Shaping a nanobody against profilin

The target, profilin from Rhabditomorpha, poses a problem of mixed chemistry. Its largely helical site sets aromatic rings and aliphatic side chains beside hydroxyl groups and a lysine, so a binder has to cover greasy surface while accommodating polar atoms. All structures and effects described here come from computation rather than experiment.

Target sequence: MSGWDAYINTITGASPAIKRAAIVDGTSGAVWARTQDANTFSATEAELKKFVSLFDNLSDVPAQGADLEDVHYIVPRTEENLIFGKKDKSGFFAAKTKSAVLIAVYEGENQVSAQVRASVEKLAKYLESIGY

Starting nanobody: QVQLQESGGGLVQAGGSLRLSCAASGITSSTGPMAWYRQTPGKQRERIAIIINAGNPTYVDSVKGRFTISRDDAKNTMYLQMNSLIPEDTAVYYCNLDRLKGLDPESFWGRGTQVTVSS

Predicted starting complex, target first:
Amino acid sequence: MSGWDAYINTITGASPAIKRAAIVDGTSGAVWARTQDANTFSATEAELKKFVSLFDNLSDVPAQGADLEDVHYIVPRTEENLIFGKKDKSGFFAAKTKSAVLIAVYEGENQVSAQVRASVEKLAKYLESIGY
Amino acid sequence: QVQLQESGGGLVQAGGSLRLSCAASGITSSTGPMAWYRQTPGKQRERIAIIINAGNPTYVDSVKGRFTISRDDAKNTMYLQMNSLIPEDTAVYYCNLDRLKGLDPESFWGRGTQVTVSS
């Protein structure tokens, strides 16, 4: 288990609503770590390269939506270094740090999504504090 | 309780090499990032290299290409290979280990080891 895998375990352990997660290179989309086995985060590197490029023009993202794991999400709005998407009762939060993008895919609404966002942002802030 | 001990410092001529070691004890499981900091007199302590796993180290520009950080998790030991040393590398070098308790950070430090690079 790599040290980056420990952070995947941290974020999936922060909430049972978080089903899959990944940490990817903020420019290339190369996977540093992801959930595997029964809960594999299945986005391809080509899909992730396109996905991380969304952070280059955040104002354009709501018009496009976002794709992860061959699933299309509506992006209602973006915030500084944060993209979040919704589909049915599922969603994702993606937080960009200096070097990486942290992605969590979750199920749930309202308070569940707010708690997931808080956990994702807290881990992203930690990664920035250690230089990532 | 976690304890960190640096070794390998000393006096070296410019252009030379040193290898620092940081032995960690009191660790019951794999932990988060380990880092090397350095401090020169009158300046703030600066993080110069950090490693979370063997594959993704990060360096500040002033040491990039000259220093290599590595870790051996079986021995709970981190290393800093310092090549092409220059007098500006003279400093006390500190080992650092961070970990998360839940989502809350904890940080541990060694006592430091002196590196002196003569011209």

Numbering runs sequentially along each chain, without an antibody scheme. Replacements are always in the nanobody, whose binding loops are CDR1, CDR2 and CDR3. Each variant is built from and compared with the working design, the best so far.

1. Problem: In CDR2, Asn53 grazes target Ser2, Gly3 and Trp4. In CDR3, Leu100 packs against target Tyr7 and Tyr126, and Asp104 forms a salt bridge with target Lys122. What does p.Asn53Pro/p.Leu100Phe/p.Asp104Asn do? Solution: It comes out behind in the prediction, with no reliable pose. Asparagine lacks the charge for a salt bridge, but the stiffer proline or bulkier phenylalanine could also be responsible.

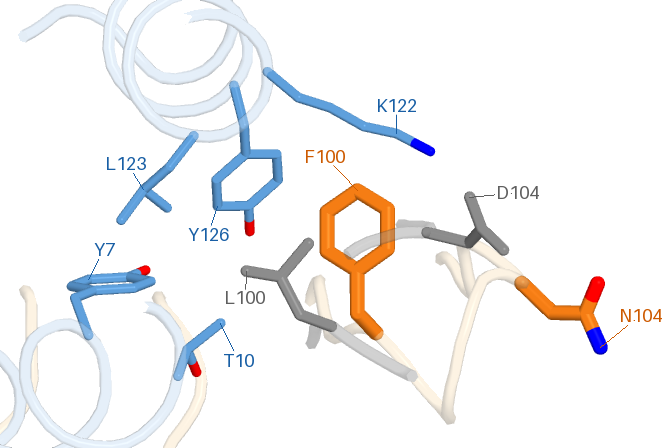
With old side chains gray, new ones orange and target residues blue, p.Leu100Phe/p.Asp104Asn is laid onto the earlier pose near Tyr7, Lys122 and Tyr126. The close-ups each come from a single predicted structure, whose polar contacts are dashed; the text goes by what most predictions agree on, which may be fewer bonds.

2. Problem: What happens when p.Asn53Asp puts a negative charge where Asn53 brushes target Ser2, Gly3 and Trp4? Solution: The variant comes out level in the prediction and is not kept. Aspartate still brushes Ser2 and Gly3, and its similar shape probably makes little difference at so light a contact.

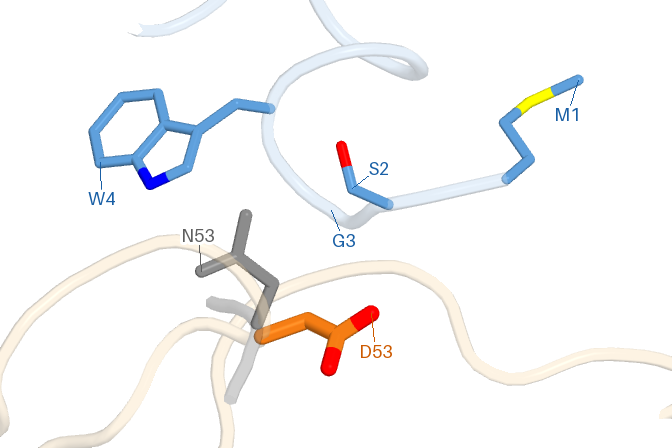
The replacement p.Asn53Asp beside target Met1, Ser2, Gly3 and Trp4.

3. Problem: CDR2's Ile51 has no lasting target contact, Asn53 skims the target's N-terminal residues, and Leu100 rests on target Tyr7 and Tyr126. How does p.Ile51Phe/p.Asn53Tyr/p.Leu100Met fare? Solution: The prediction puts it behind and finds no dependable pose. Two new rings may crowd CDR2, or flexible methionine may fit the tyrosines less well than leucine.

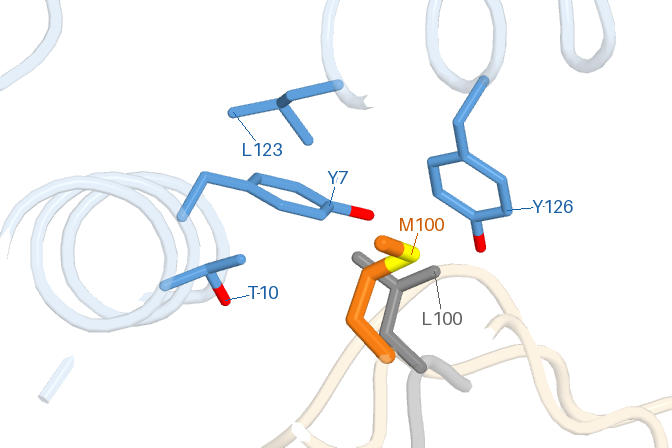
The replacement p.Leu100Met with target Tyr7, Thr10, Leu123 and Tyr126.

4. Problem: Thr58 in CDR2 only just reaches target Tyr132. What follows from p.Thr58Phe? Solution: This variant comes out behind, and its modelled placement is uncertain. Phenylalanine offers more hydrophobic surface, but its broad, rigid ring may not fit beside Tyr132.

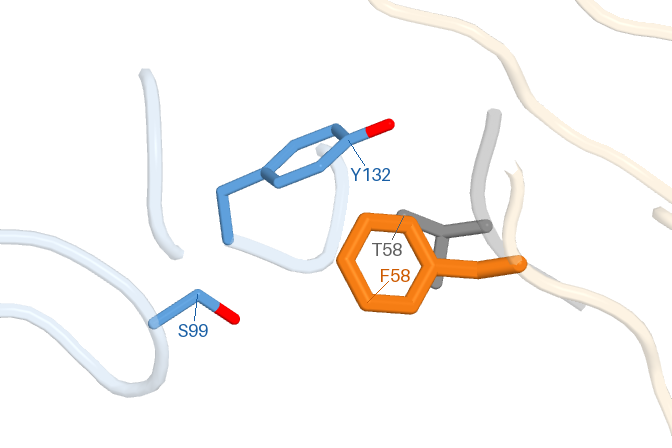
The replacement p.Thr58Phe near target Ser99 and Tyr132.

5. Problem: Ile52 in CDR2 packs against target Gly3, Trp4 and Tyr132. What is the effect of p.Ile52Thr? Solution: It falls behind in the prediction, without a convincing pose. Threonine keeps the branched shape but is shorter and carries a hydroxyl, which probably suits these aromatic neighbours less well.

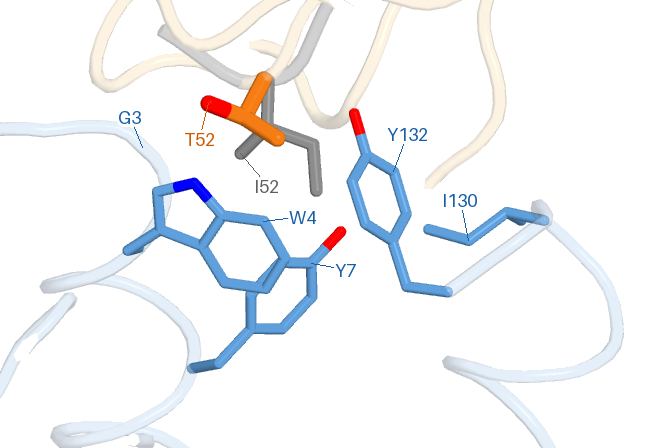
The replacement p.Ile52Thr, laid onto the earlier pose, near target Gly3, Trp4, Tyr7 and Tyr132.

6. Problem: CDR1's Pro33 lies against target Ile130, while Gly32 and CDR2's Gly55 make no steady target contact. Where does p.Gly32Tyr/p.Pro33Ala/p.Gly55Arg land? Solution: It comes out ahead in the prediction and becomes the working design. Tyr32 has no steady partner, Ala33 grazes target Tyr7 and Ile130, and Arg55 grazes target Ser2. CDR3's Asp98 now packs against Ile130. These modest contacts explain little; the loops may settle differently, and no single replacement can take the credit.

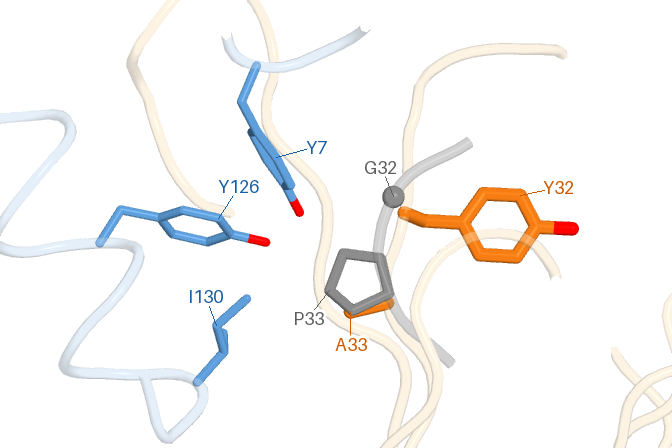
The replacements p.Gly32Tyr/p.Pro33Ala with target Tyr7, Tyr126 and Ile130.

7. Problem: Arg55 brushes target Ser2, Thr58 now packs against target Tyr132, and Leu100 contacts target Tyr7 and Tyr126. What comes of p.Arg55Tyr/p.Thr58Ile/p.Leu100Ile? Solution: In the prediction it trails the working design. Both isoleucines keep their partners, while Tyr55 has none. Nanobody Asn53 gains packing on target Trp4. CDR3's Leu103 gains a backbone hydrogen bond to target Lys122 but loses Thr10, Ser119 and Leu123, suggesting that the loop shifts to a poorer fit.

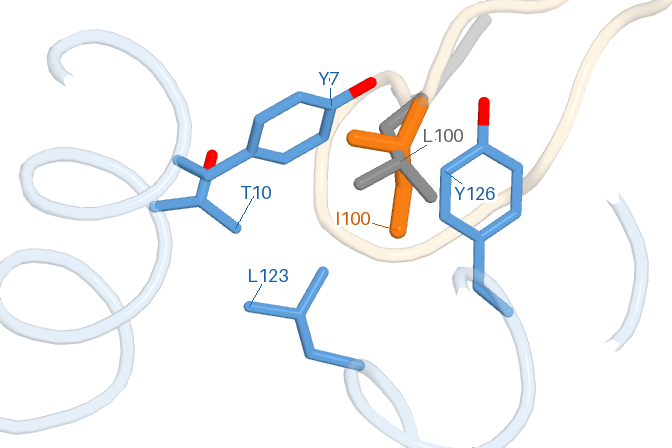
The replacement p.Leu100Ile among target Tyr7, Thr10, Leu123 and Tyr126.

8. Problem: How does p.Leu100Gln, made alone, affect the position that packs against target Tyr7 and Tyr126? Solution: The variant comes out far behind in the prediction, with no trustworthy pose. Glutamine is similar in size but ends in a polar amide, so leucine's hydrophobic contact with the two rings is probably important.

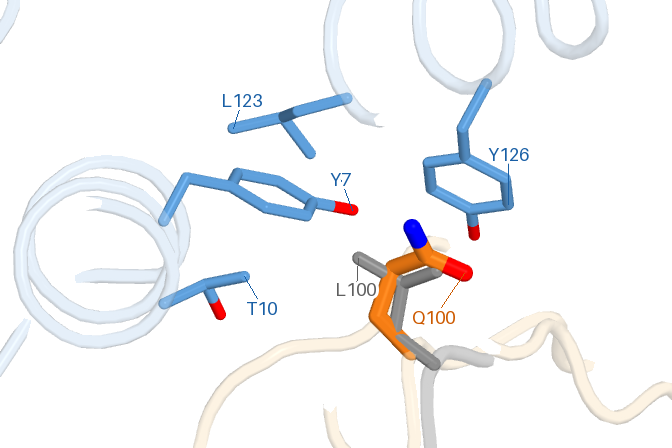
The replacement p.Leu100Gln near target Tyr7, Thr10, Leu123 and Tyr126.

9. Problem: Thr31 in CDR1 rests on target Ala6 and Tyr7. What does removing a methyl group through p.Thr31Ser do? Solution: The prediction is essentially unchanged, and the working design stays. Ser31 packs only against Ala6, and framework Arg47 loses its hydrogen bond to the backbone of target Ile130. Threonine's methyl appears dispensable.

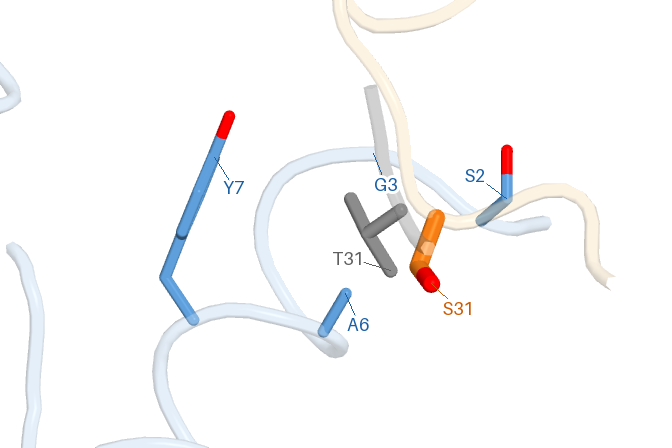
The replacement p.Thr31Ser beside target Ser2, Gly3, Ala6 and Tyr7.

10. Problem: CDR2's Ile50 packs against target Ile130 and Tyr132. In CDR3, Arg99 skims target Tyr126, and Leu103 sits against target Thr10, Ser119, Lys122 and Leu123. How does p.Ile50Leu/p.Arg99Phe/p.Leu103Tyr compare? Solution: It lands far behind, and the prediction cannot place it with confidence. Altered branching at position 50 or added rings in CDR3 could disrupt packing, but their effects cannot be separated.

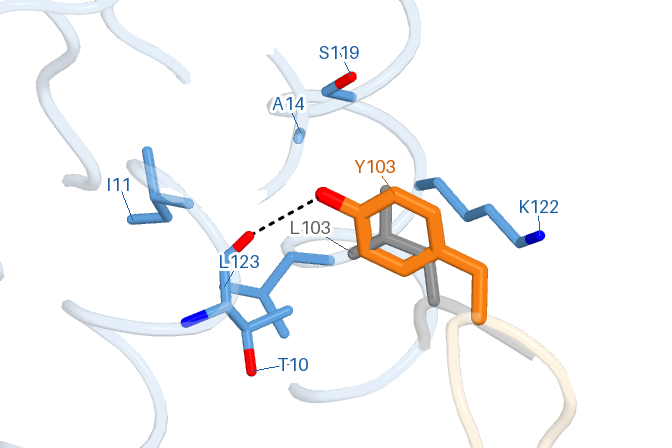
The replacement p.Leu103Tyr with target Thr10, Ser119, Lys122 and Leu123.

11. Problem: Ile52 now contacts target Gly3, Trp4, Tyr7 and Tyr132. What results from p.Ile52Arg? Solution: The variant comes out far behind in the prediction and lacks a settled pose. Arginine can pair with aromatic rings, but here its length and charge probably fit badly. Together with the threonine result, this points to a need for compact hydrophobic bulk.

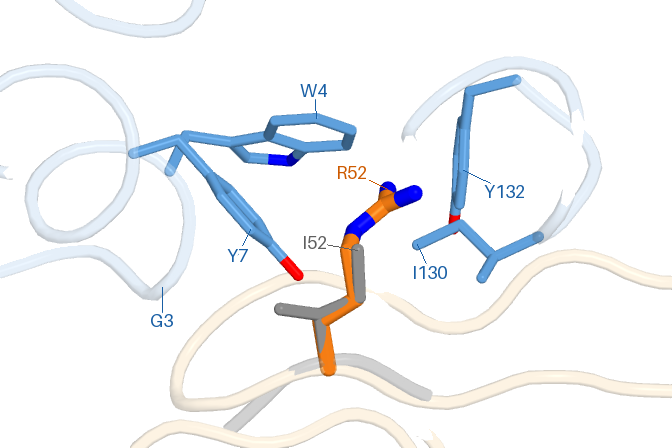
The replacement p.Ile52Arg, laid onto the earlier pose, near target Gly3, Trp4, Tyr7 and Tyr132.

12. Problem: With Thr58 lying against target Tyr132, what does p.Thr58Leu bring? Solution: The prediction places it ahead, making it the working design. Leu58 packs against the same tyrosine, although nanobody Arg47 loses a hydrogen bond to the backbone of target Ser129. Leucine plausibly covers the ring better than threonine, without phenylalanine's rigid bulk.

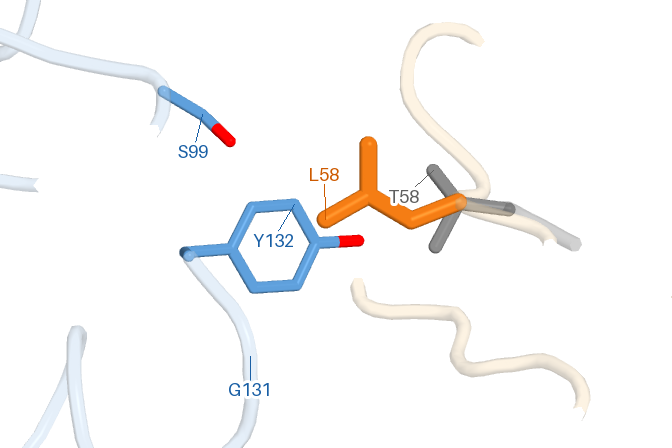
The replacement p.Thr58Leu beside target Ser99, Gly131 and Tyr132.

13. Problem: Ile50 contacts target Ile130 and Tyr132, Ile52 contacts target Gly3, Trp4, Tyr7 and Tyr132, and Asn53 rests on Gly3. What does p.Ile50Trp/p.Ile52Ser/p.Asn53Met yield? Solution: It comes out far behind in the prediction. Trp50 merely grazes target Ile130 and Gly131, Ser52 retains only Tyr132, adding a hydrogen bond, and Met53 stays on Gly3. Nanobody Ala33, Ala54 and Leu103 gain packing, while Arg47, Asn56 and Leu58 lose some. The gains seem unable to offset the lost hydrophobic fit of the isoleucines.

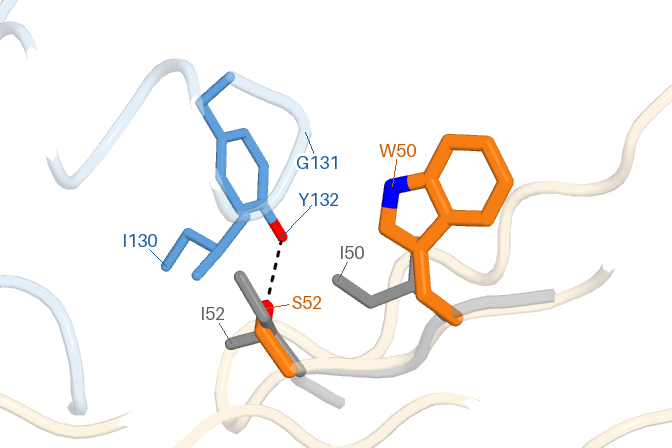
The replacements p.Ile50Trp/p.Ile52Ser near target Ile130, Gly131 and Tyr132, with the old binder laid onto the new pose.

14. Problem: CDR2's Asn56 hydrogen-bonds to target Trp4, packs against Trp32 and makes a backbone hydrogen bond to Tyr132. Leu58 also contacts target Tyr132, and Leu103 contacts target Thr10, Ser119, Lys122 and Leu123. How does p.Asn56His/p.Leu58Tyr/p.Leu103Tyr perform? Solution: It finishes behind in the prediction. His56 keeps its partners, but its hydrogen bond moves from Trp4 to Trp32. Tyr58 leaves Tyr132 for target Lys98 and Ser99, and Tyr103 loses Ser119. Nanobody Asp98 gains contacts with target Tyr126, but Asp104 loses its salt bridge to Lys122. The larger rings may displace useful interactions.

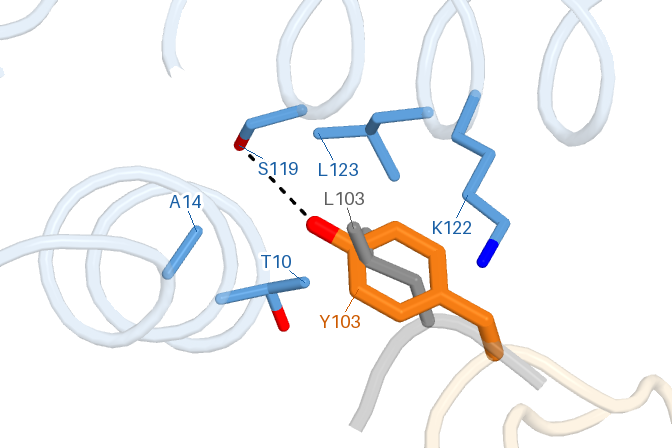
The replacement p.Leu103Tyr among target Thr10, Ala14, Ser119, Lys122 and Leu123.

15. Problem: Thr31 still packs against target Ala6 and Tyr7. What happens with p.Thr31Ala? Solution: This variant comes out ahead in the prediction and is carried forward. Ala31 keeps both contacts, Leu58 reaches target Gly131, and nanobody Asp98 gains packing and a hydrogen bond with target Tyr126. Since serine brought no gain, shedding the hydroxyl probably matters more than shrinking the side chain.

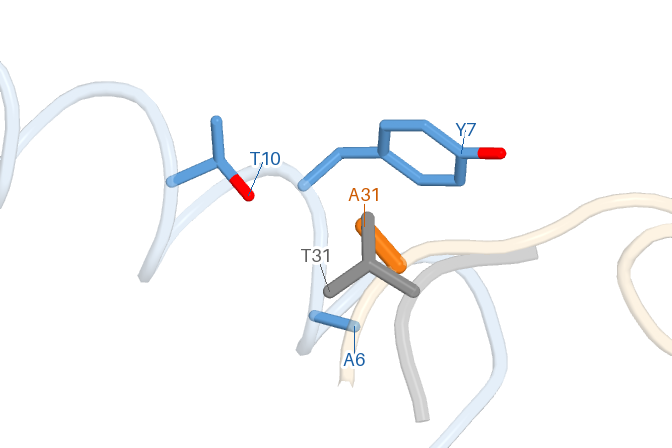
The replacement p.Thr31Ala beside target Ala6, Tyr7 and Thr10.

16. Problem: Ile51 now lightly touches target Tyr132. What does the isomer swap p.Ile51Leu do? Solution: The prediction leaves it behind the working design. Leu51 touches Tyr132 just as lightly, but Asp98 loses its new hydrogen bond and packing with target Tyr126. The effect looks indirect, perhaps because isoleucine's branching helps hold the nanobody's local shape.

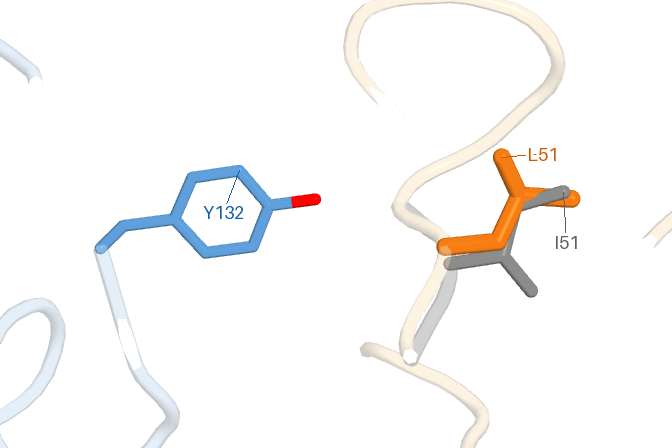
The replacement p.Ile51Leu near target Tyr132.

17. Problem: Ile50 packs against target Ile130 and Tyr132, Asp98 packs against and hydrogen-bonds to target Tyr126, and Leu100 contacts target Tyr7 and Tyr126. What becomes of p.Ile50Gln/p.Asp98Met/p.Leu100Trp? Solution: It drops far behind in the prediction, and no credible pose emerges. An amide on a hydrophobic patch, a lost carboxylate and an oversized ring are all plausible causes.

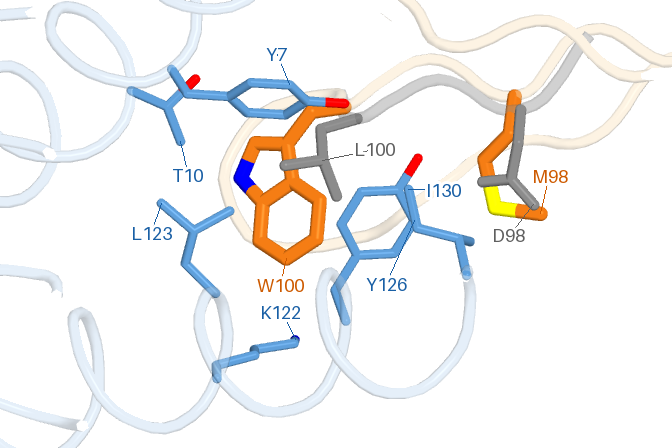
The replacements p.Asp98Met/p.Leu100Trp with target Tyr7, Lys122, Tyr126 and Ile130.

18. Problem: Asn53 now packs against target Trp4, while in CDR3 Arg99 brushes target Tyr126 and Pro105 rests on it. What is the outcome of p.Asn53Asp/p.Arg99Gln/p.Pro105Ala? Solution: It comes out ahead in the prediction and becomes the working design. All three positions keep their contacts, and Leu58 loses target Gly131, so contacts do not explain the gain. Aspartate alone made no difference in an earlier design, hinting at a contribution from CDR3's charge or flexibility, though neither is isolated.

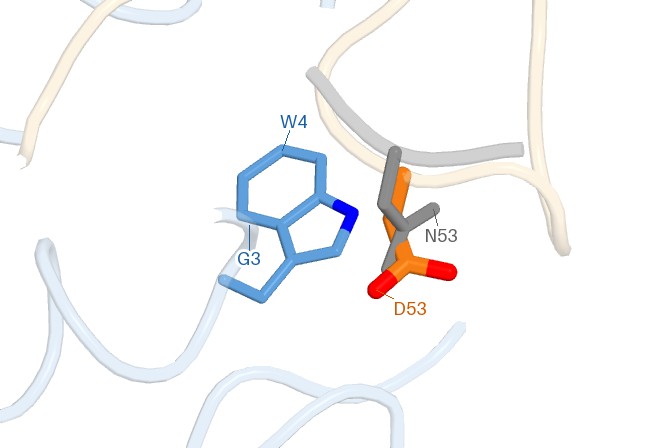
The replacement p.Asn53Asp next to target Gly3 and Trp4.

This last design is the best overall, far ahead of the start in the prediction and with a confidently modelled interface. It carries p.Thr31Ala/p.Gly32Tyr/p.Pro33Ala/p.Asn53Asp/p.Gly55Arg/p.Thr58Leu/p.Arg99Gln/p.Pro105Ala.

Final nanobody: QVQLQESGGGLVQAGGSLRLSCAASGITSSAYAMAWYRQTPGKQRERIAIIIDARNPLYVDSVKGRFTISRDDAKNTMYLQMNSLIPEDTAVYYCNLDQLKGLDAESFWGRGTQVTVSS

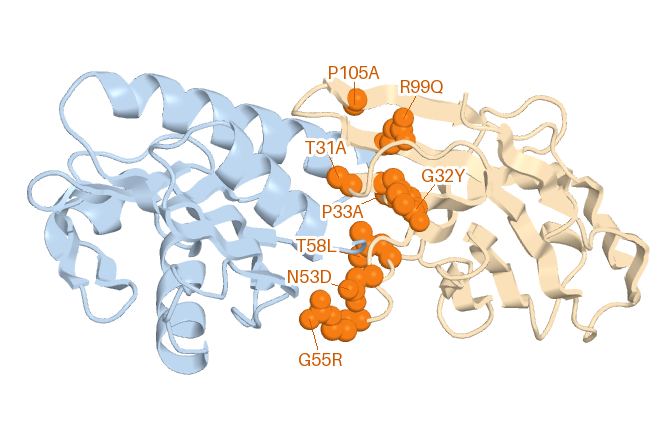
The whole final complex, with profilin pale blue, the nanobody pale orange and side chains that differ from the start as orange spheres.

The predictions favor medium-sized aliphatic side chains against this target's aromatic rings. The clearest cases are Ile52 against target Trp4, Tyr7 and Tyr132, Leu100 against target Tyr7 and Tyr126, and Leu58 against target Tyr132. They also favor small, nonpolar Ala31 beside target Ala6 and Tyr7, and keeping Ile51. Ile50 on target Ile130 and Tyr132, and Leu103 near target Thr10 and Leu123, look worth keeping, although they are only ever replaced in combinations.

Polar groups complete the modelled interface: Asp104 pairs with target Lys122, Asn56 hydrogen-bonds to target Trp4 and Tyr132, Arg47 and Arg55 reach the backbone of target Ile130 and Trp32 respectively, and Asp98 and Tyr32 make backbone hydrogen bonds with target Tyr126 and Tyr7 respectively. The predictions argue against polar or charged side chains at binder positions 52 and 100, against an aromatic ring at 58 and, less certainly, against large rings at 50, 100 and 103.